An antibody Fv against a DUF1064 domain-containing protein

Our target is a DUF1064 domain-containing protein with this sequence: MFFTRKNKYGNKKIKTANNGSFDSKLELSHYEQLLWLEKAKKIKDLQRQVSIKLAKSPKCRIVYKADFVFYDIENKEWVVMDSKGFVTDSFRLKKAWLLDNFTNFRFEIVYKNKQDVEYPYSDDGINFEDYIKNYKKL

We start from this antibody Fv: VH: EVQLVQSGAEVKKPGASVKVSCKASGYTFTGHVIHWVRQAPGQGLEWIGGIIVSERYGFYRRKFQGRVTMTADTSTSTVYMELSSLRSEDTAVYYCARSAGSSLDFDYWGQGTLVTVSS VL: DVQVTQSPSSLSASVGDRVTITCRSSESVTSSIGESALSWYLHKPGKAPQLLIYEASNRASGVPDRFSGSGSGTDFTLTISSLQPEDFATYYCQQYLKLPFTFGQGTKVEIK

Here is the predicted structure of the unmutated complex.
Amino acid sequence: MFFTRKNKYGNKKIKTANNGSFDSKLELSHYEQLLWLEKAKKIKDLQRQVSIKLAKSPKCRIVYKADFVFYDIENKEWVVMDSKGFVTDSFRLKKAWLLDNFTNFRFEIVYKNKQDVEYPYSDDGINFEDYIKNYKKL
Amino acid sequence: EVQLVQSGAEVKKPGASVKVSCKASGYTFTGHVIHWVRQAPGQGLEWIGGIIVSERYGFYRRKFQGRVTMTADTSTSTVYMELSSLRSEDTAVYYCARSAGSSLDFDYWGQGTLVTVSS
Amino acid sequence: DVQVTQSPSSLSASVGDRVTITCRSSESVTSSIGESALSWYLHKPGKAPQLLIYEASNRASGVPDRFSGSGSGTDFTLTISSLQPEDFATYYCQQYLKLPFTFGQGTKVEIK
């Protein structure tokens, strides 16, 4: 890996001239890997810092902020991916909310040395493909 | 020493409101969700809702939606639950509880606050 | 909402008895990675509830090893291997996979 952070309380933002700022070296490392996969046509439609509204109300201000969203070409599914140095209680609740309310995607948390892959809790919810195709970054 | 210390017992008339406080200590207040659970006399435990402290965002069980508001004051590490339009069936012991950072179970609870609603 | 039902509603037992309480949910509370979002609490009148078991089988800090939890999916069990005087209480299971979080109706364990 290019740069690795081990301090779970010491995450620092990293700025690059071409890609904006990142919350940690881990996030930057994962982004560079995803860019390679996009060039290799393994994924497409890579987006950063995607805010997903967790409730249907137009007034909803609670969001799940995903580090990355992309389409996995090989597995034919959308992916919501986070790079995490540590997991907070609010993150866990927001993740559960996301998995309960949306369908047609897989969720990945990628740590330094492992990843967790989860799927939506049911088939009835907001189709993530429809959501993301109409997404306007705020 | 994680502690959740609640405000004292309240006696209210139907139609009034009550605001119960829950002061947290011994951990990073903004790193956890605070939940509220009640127990009416002779009944089991009932989840009311919770608040994501870092977001100041309350989320509530549907039966309480519109009557309950949860807020947080980070300067005093205190969460508040306000329940309005009180009815006699709202008589209960109200508990605050912290979710455990590694999972969403409730690892520490306040001592409880008795709210009595009577004419 | 995920319905959670305990059995039995009450039981009488003597000190030293093995006690088993079951909890059944109306839909699976085990995630796709195999984590079971089910906890058990002990509750005595006038006291705060006390966490015993989380994630179906993990004992909370300070909980004696006579308490054990097992199960997955929709069926879960709390076992007290040798009942002690301080264990006479009401026990609740709770699911925390989906909102709203829901408790079982409780199981009262009384001295025979």

The site centres on a target helix carrying D89, R92, L93, K94, W97 and D100. The heavy chain meets this helix and a nearby loop at I62, while the light chain reaches from the helix to E118 on a strand and Y121 in the loop beyond. I label binder residues VH or VL, and unlabelled residues are the target's. Numbering is sequential along each chain. All the structures and effects you will hear about come from computation, not from experiment.

We begin with VL A37D/K98R, whose predicted affinity exceeds that of the starting design. VL A37, in CDR-L1, has no steady partner, but the aspartate forms a salt bridge with R92. In CDR-L3, VL K98 rests against D100 and Y121, and the arginine keeps Y121 while forming a salt bridge with D100. Elsewhere, VL E35 also pairs with R92, the VH G101 backbone switches its hydrogen bond from R92 to D89, and VL S32 lets go of Y119. Better charge matching probably helps, though we cannot say which replacement matters more. Both are carried forward.

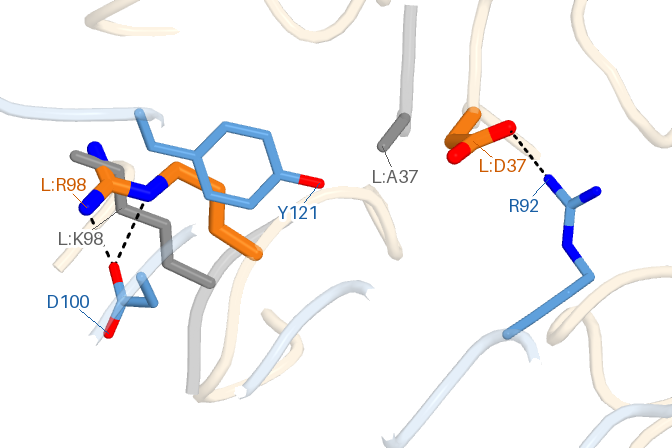
VL A37D/K98R beside target R92, D100 and Y121, with old side chains in gray, new ones in orange and target residues in blue. Dashes in these pictures mark polar contacts in a single prediction; the discussion ignores those that don't recur across predictions.

Here's my read on VH G101Y/L104W: probably a large loss in predicted affinity against the best design so far. Both positions lie in CDR-H3, where VH G101 bonds backbone to backbone with D89 and VH L104 nestles against D89, R92 and L93. The mutant cannot be placed reliably on the target, so we have no new contacts to read. I suspect that this close-fitting loop lacks room for one or both rings. We keep neither.

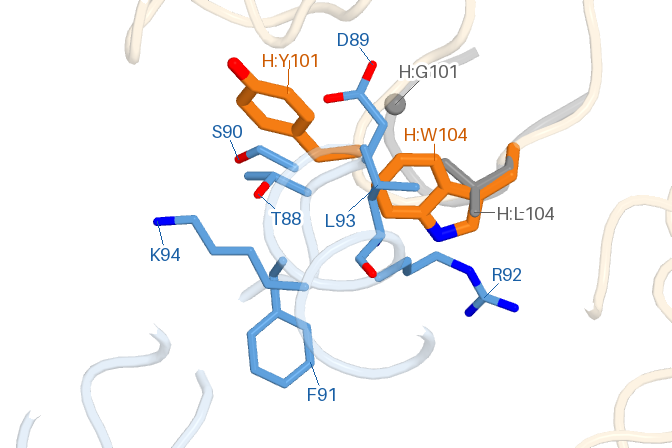
VH G101Y/L104W laid onto the earlier design's pose, with target residues T88 through K94.

The model says VH E55L/S103Y greatly weakens the interface. VH E55, in CDR-H2, makes a salt bridge with K94, touches I62 and bonds through its backbone to R61. VH S103, in CDR-H3, only grazes D89 and R92. No trustworthy arrangement emerges for this mutant. Leucine cannot pair with a lysine's charge, and tyrosine may crowd the helix, but blaming either is a guess. The best design so far stands.

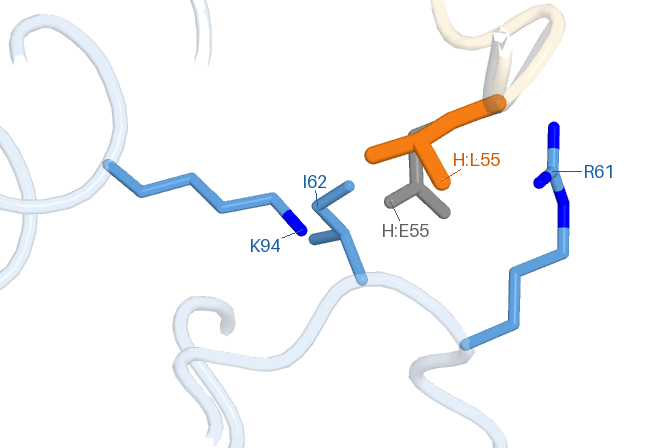
VH E55L laid onto the earlier design's pose, near target R61, I62 and K94.

We evaluate VH S102N/VL L97K, and this mutant is predicted to bind more strongly than the best design so far. In CDR-H3, the asparagine keeps the serine's backbone hydrogen bond to R92. In CDR-L3, the leucine simply leans on Y121, whereas the lysine forms a salt bridge with E118 and a backbone hydrogen bond to Y121. VL S32 also gains a hydrogen bond to D116, and VL I33 meets K114. The new charge pair is a tempting explanation, but the replacements are not tested separately. We carry both forward.

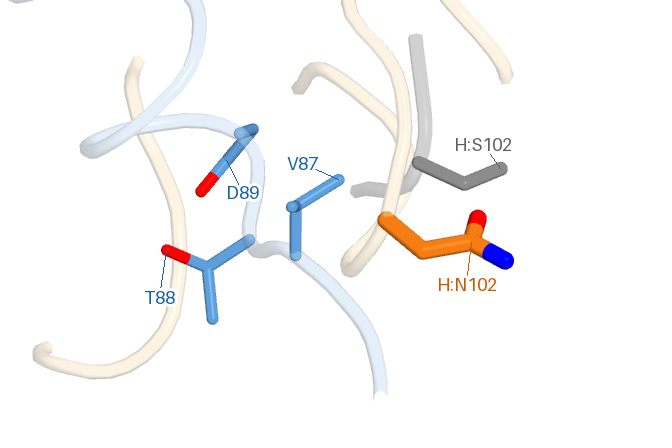
VH S102N alongside target V87, T88 and D89.

As for VH L104G, it is expected to bind the target far more loosely. The leucine lies against D89, R92 and L93, while glycine hardly reaches even R92, and VH S99 also loses its packing against D89. Because this replacement comes alone, we can assign the loss to it, most likely through the gap left beside the helix. The leucine stays.

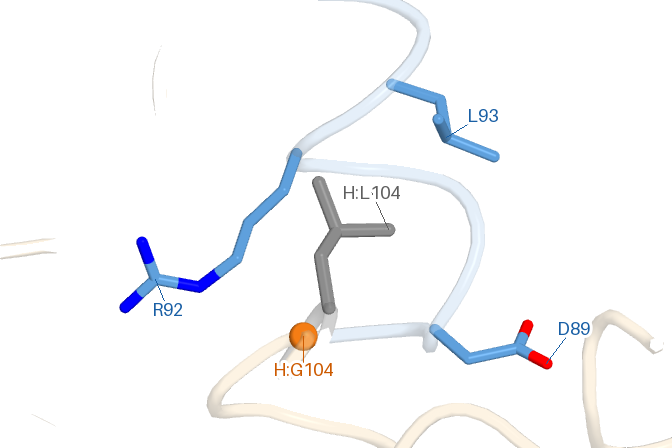
VH L104G facing target D89, R92 and L93.

For VH H32M/S99Y, the computed verdict is an impaired binder. VH H32, in CDR-H1, only brushes D89, and methionine finds no lasting contact. VH S99, in CDR-H3, hydrogen-bonds to D89 and sits snugly against it, whereas tyrosine scarcely meets it. VH H35 picks up a bond to D89, but the backbone bonds from VH V33 and VH G101 to D89, and from VH N102 to R92, disappear. The larger ring may push these loops off the helix, though the methionine could contribute. We drop the pair.

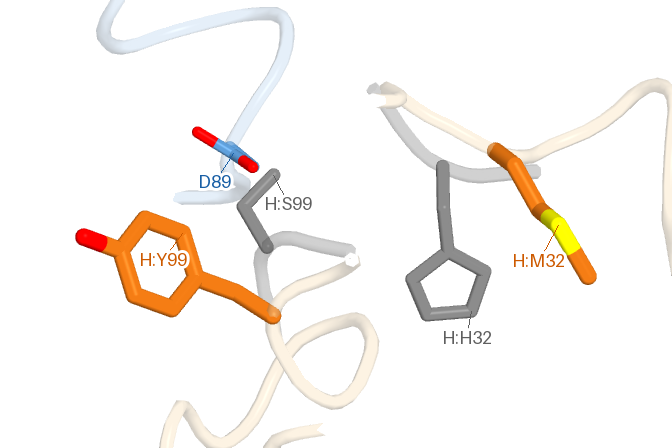
VH H32M/S99Y near target D89, with the old binder laid onto the new pose.

The predicted affinity conferred by VH N102L/VL K97T falls far behind that of the best design so far. Beforehand, the VH N102 backbone bonds to R92, and VL K97 engages E118 and Y121. Afterwards, the placement is too uncertain to interpret. Threonine cannot keep the salt bridge, and leucine may suit its polar surroundings poorly, so either could be responsible. Neither is kept.

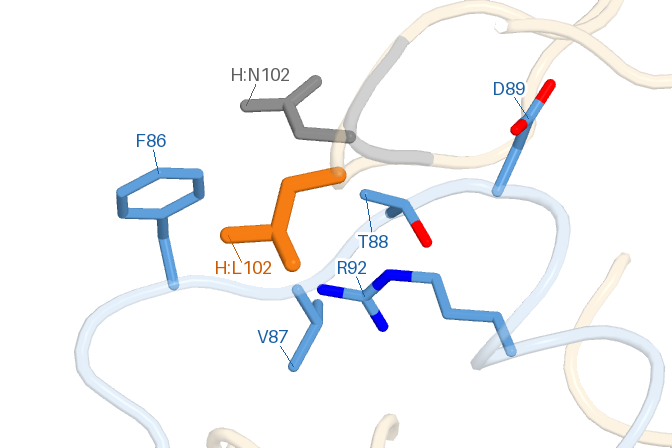
VH N102L laid onto the earlier design's pose, with target F86, V87, T88, D89 and R92.

My read on VH L104I/VL S31T is that there is probably no real difference in predicted affinity. Isoleucine gives up the leucine's contact with L93 but holds on to D89 and R92. In CDR-L1, threonine skims D116 just as serine does. VH F59 gains contact with I62, and the intermittent salt bridge from VL D37 to R92 reappears. A similarly sized aliphatic side chain thus seems acceptable at VH 104, but the best design so far is unchanged.

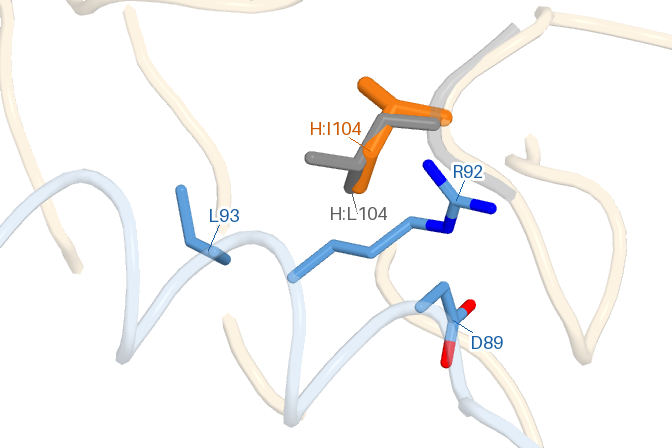
VH L104I with target D89, R92 and L93.

The model says VL S31R leaves the interface about as strong as before. Where serine has only a glancing contact with D116, arginine forms a salt bridge with E118. However, it also sits near the positive charges of R92 and K95, while VL S32 loses its bond to D116 and VL I33 leaves K114. The gains and costs plausibly cancel, and we stay with serine.

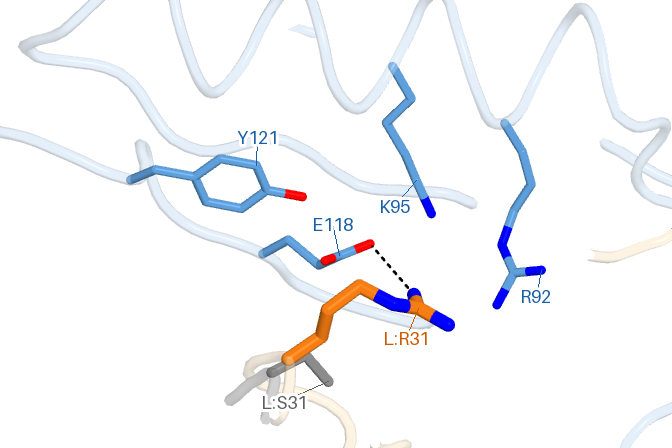
VL S31R among target R92, K95, E118 and Y121, with the old binder laid onto the new pose.

We evaluate VH A100H/VL L99M, and it is predicted to bind about as strongly as the best design so far. VH 100, in CDR-H3, is at the edge of contact with D89 as either alanine or histidine. VL L99, in CDR-L3, covers L93, A96 and W97, and methionine retains L93 and W97. That hydrophobic patch appears to accept either side chain. We adopt neither replacement.

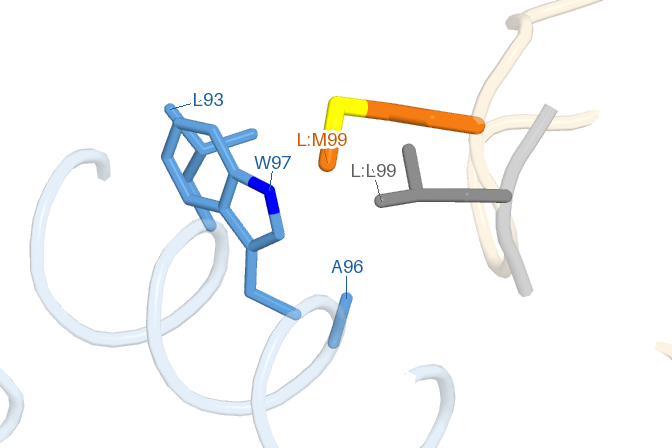
VL L99M next to target L93, A96 and W97.

Turning to VH I52L/Y57L, both in CDR-H2, the prediction is looser binding. At VH 52, leucine touches S90, L93 and K94, as isoleucine does. At VH 57, leucine keeps the tyrosine's contact with I62 and adds R61. Meanwhile, I62 loses VH E55 and gains VH F59. These contacts do not really explain the loss, and we leave the pair behind.

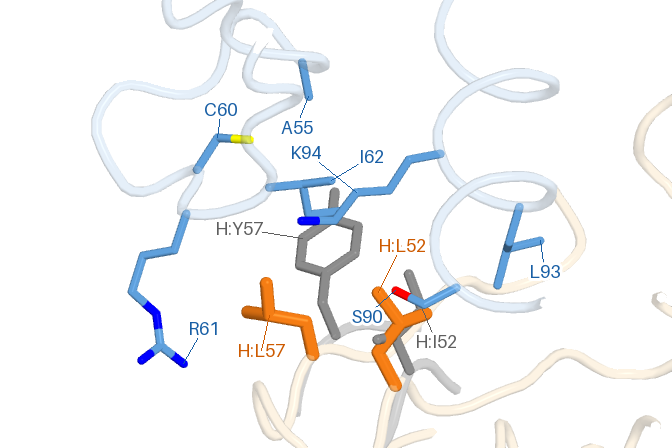
VH I52L/Y57L with target residues including R61, I62, S90, L93 and K94.

For VH Y57H, the computed verdict is an improved binder. Tyrosine and histidine both lie against I62, and no other contact changes. The gain belongs to this replacement, but the contacts do not tell us why. Perhaps a smaller, still flat ring fits better beside the target loop. The histidine joins the best design so far.

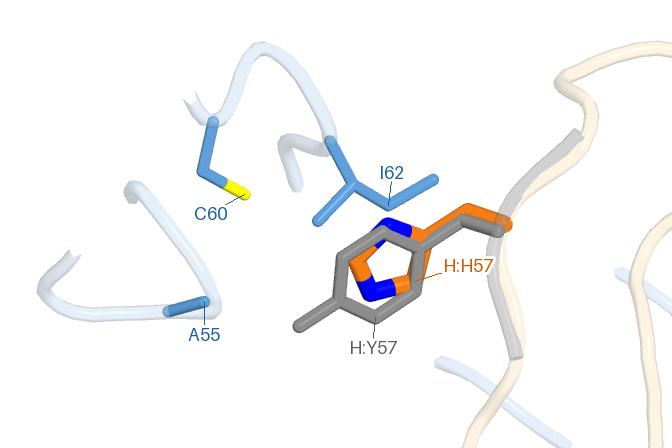
VH Y57H beside target A55, C60 and I62.

The modelled affinity conferred by VL I33Y roughly equals that of the best design so far. This CDR-L1 isoleucine rests on K114 and D116. Tyrosine keeps those partners and adds packing and a hydrogen bond with Y111, but VL S32 loses its bond to the V117 backbone. It may be an even trade, and isoleucine remains.

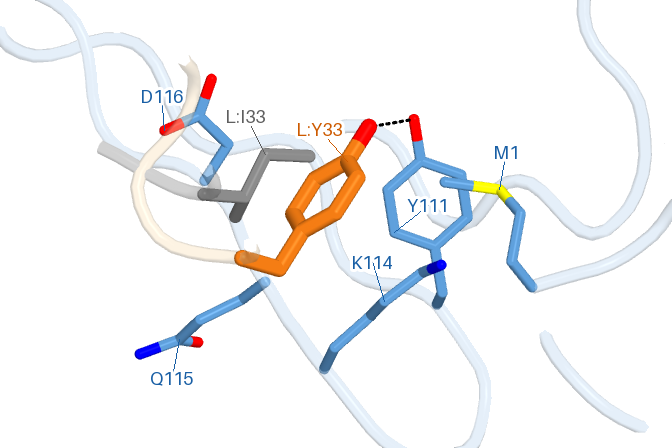
VL I33Y with target residues including Y111, K114, Q115 and D116.

Here's my read on VH L104Y/VL I33L: probably a large drop in predicted affinity. At VH 104, tyrosine keeps R92 but loses D89 and L93, and the backbone bond from VH N102 to R92 goes too. At VL 33, leucine keeps K114 and D116 and adds Y111 and Q115. I suspect the ring fits poorly against the helix, although this mutant does not isolate it. We discard both replacements.

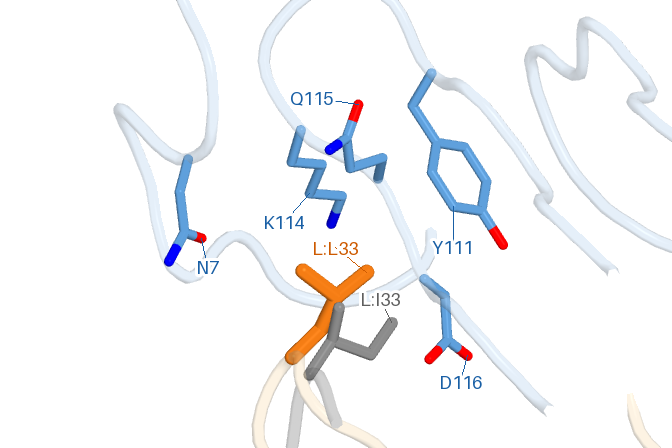
VL I33L with target residues including Y111, K114, Q115 and D116.

The best design overall carries VH Y57H/S102N and VL A37D/L97K/K98R. Its interface is modelled with confidence, and it is predicted to bind far better than the start. Here is its sequence: VH: EVQLVQSGAEVKKPGASVKVSCKASGYTFTGHVIHWVRQAPGQGLEWIGGIIVSERHGFYRRKFQGRVTMTADTSTSTVYMELSSLRSEDTAVYYCARSAGNSLDFDYWGQGTLVTVSS VL: DVQVTQSPSSLSASVGDRVTITCRSSESVTSSIGESDLSWYLHKPGKAPQLLIYEASNRASGVPDRFSGSGSGTDFTLTISSLQPEDFATYYCQQYKRLPFTFGQGTKVEIK

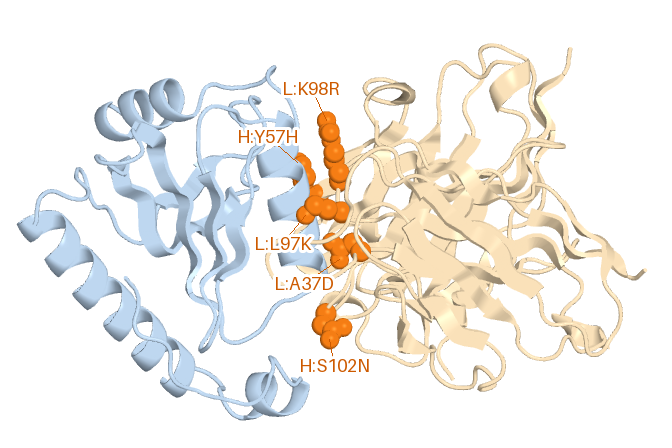
The whole final complex, with the target in pale blue, the binder in pale orange and the side chains that differ from the start as orange spheres.

So what does this target want? At the helix, the predictions favor a close-fitting heavy chain, with hydrogen bonds to D89 from VH V33, VH S99 and VH G101, and from the VH 102 backbone to R92. They favor a medium aliphatic side chain at VH 104, leucine or isoleucine, against D89 and R92. L93 and W97 take hydrophobic cover from VH F59 and from leucine or methionine at VL 99. Beside I62, histidine is the best residue tried at VH 57.

Around that core, the predictions favor designs with complementary charges, such as VL K97 opposite E118 and VH E55 opposite K94. VL D37 and VL R98 help as a pair, although their initial salt bridges are absent from the final model, where framework residue VH R62 pairs with D100. The predictions argue against emptying VH 104, and every mutant that puts tyrosine or tryptophan into CDR-H3 fares worse, as do those that remove the charge at VH 55 or VL 97, always with another replacement alongside. Extra contacts from VL 31 or VL 33 bring no predicted gain.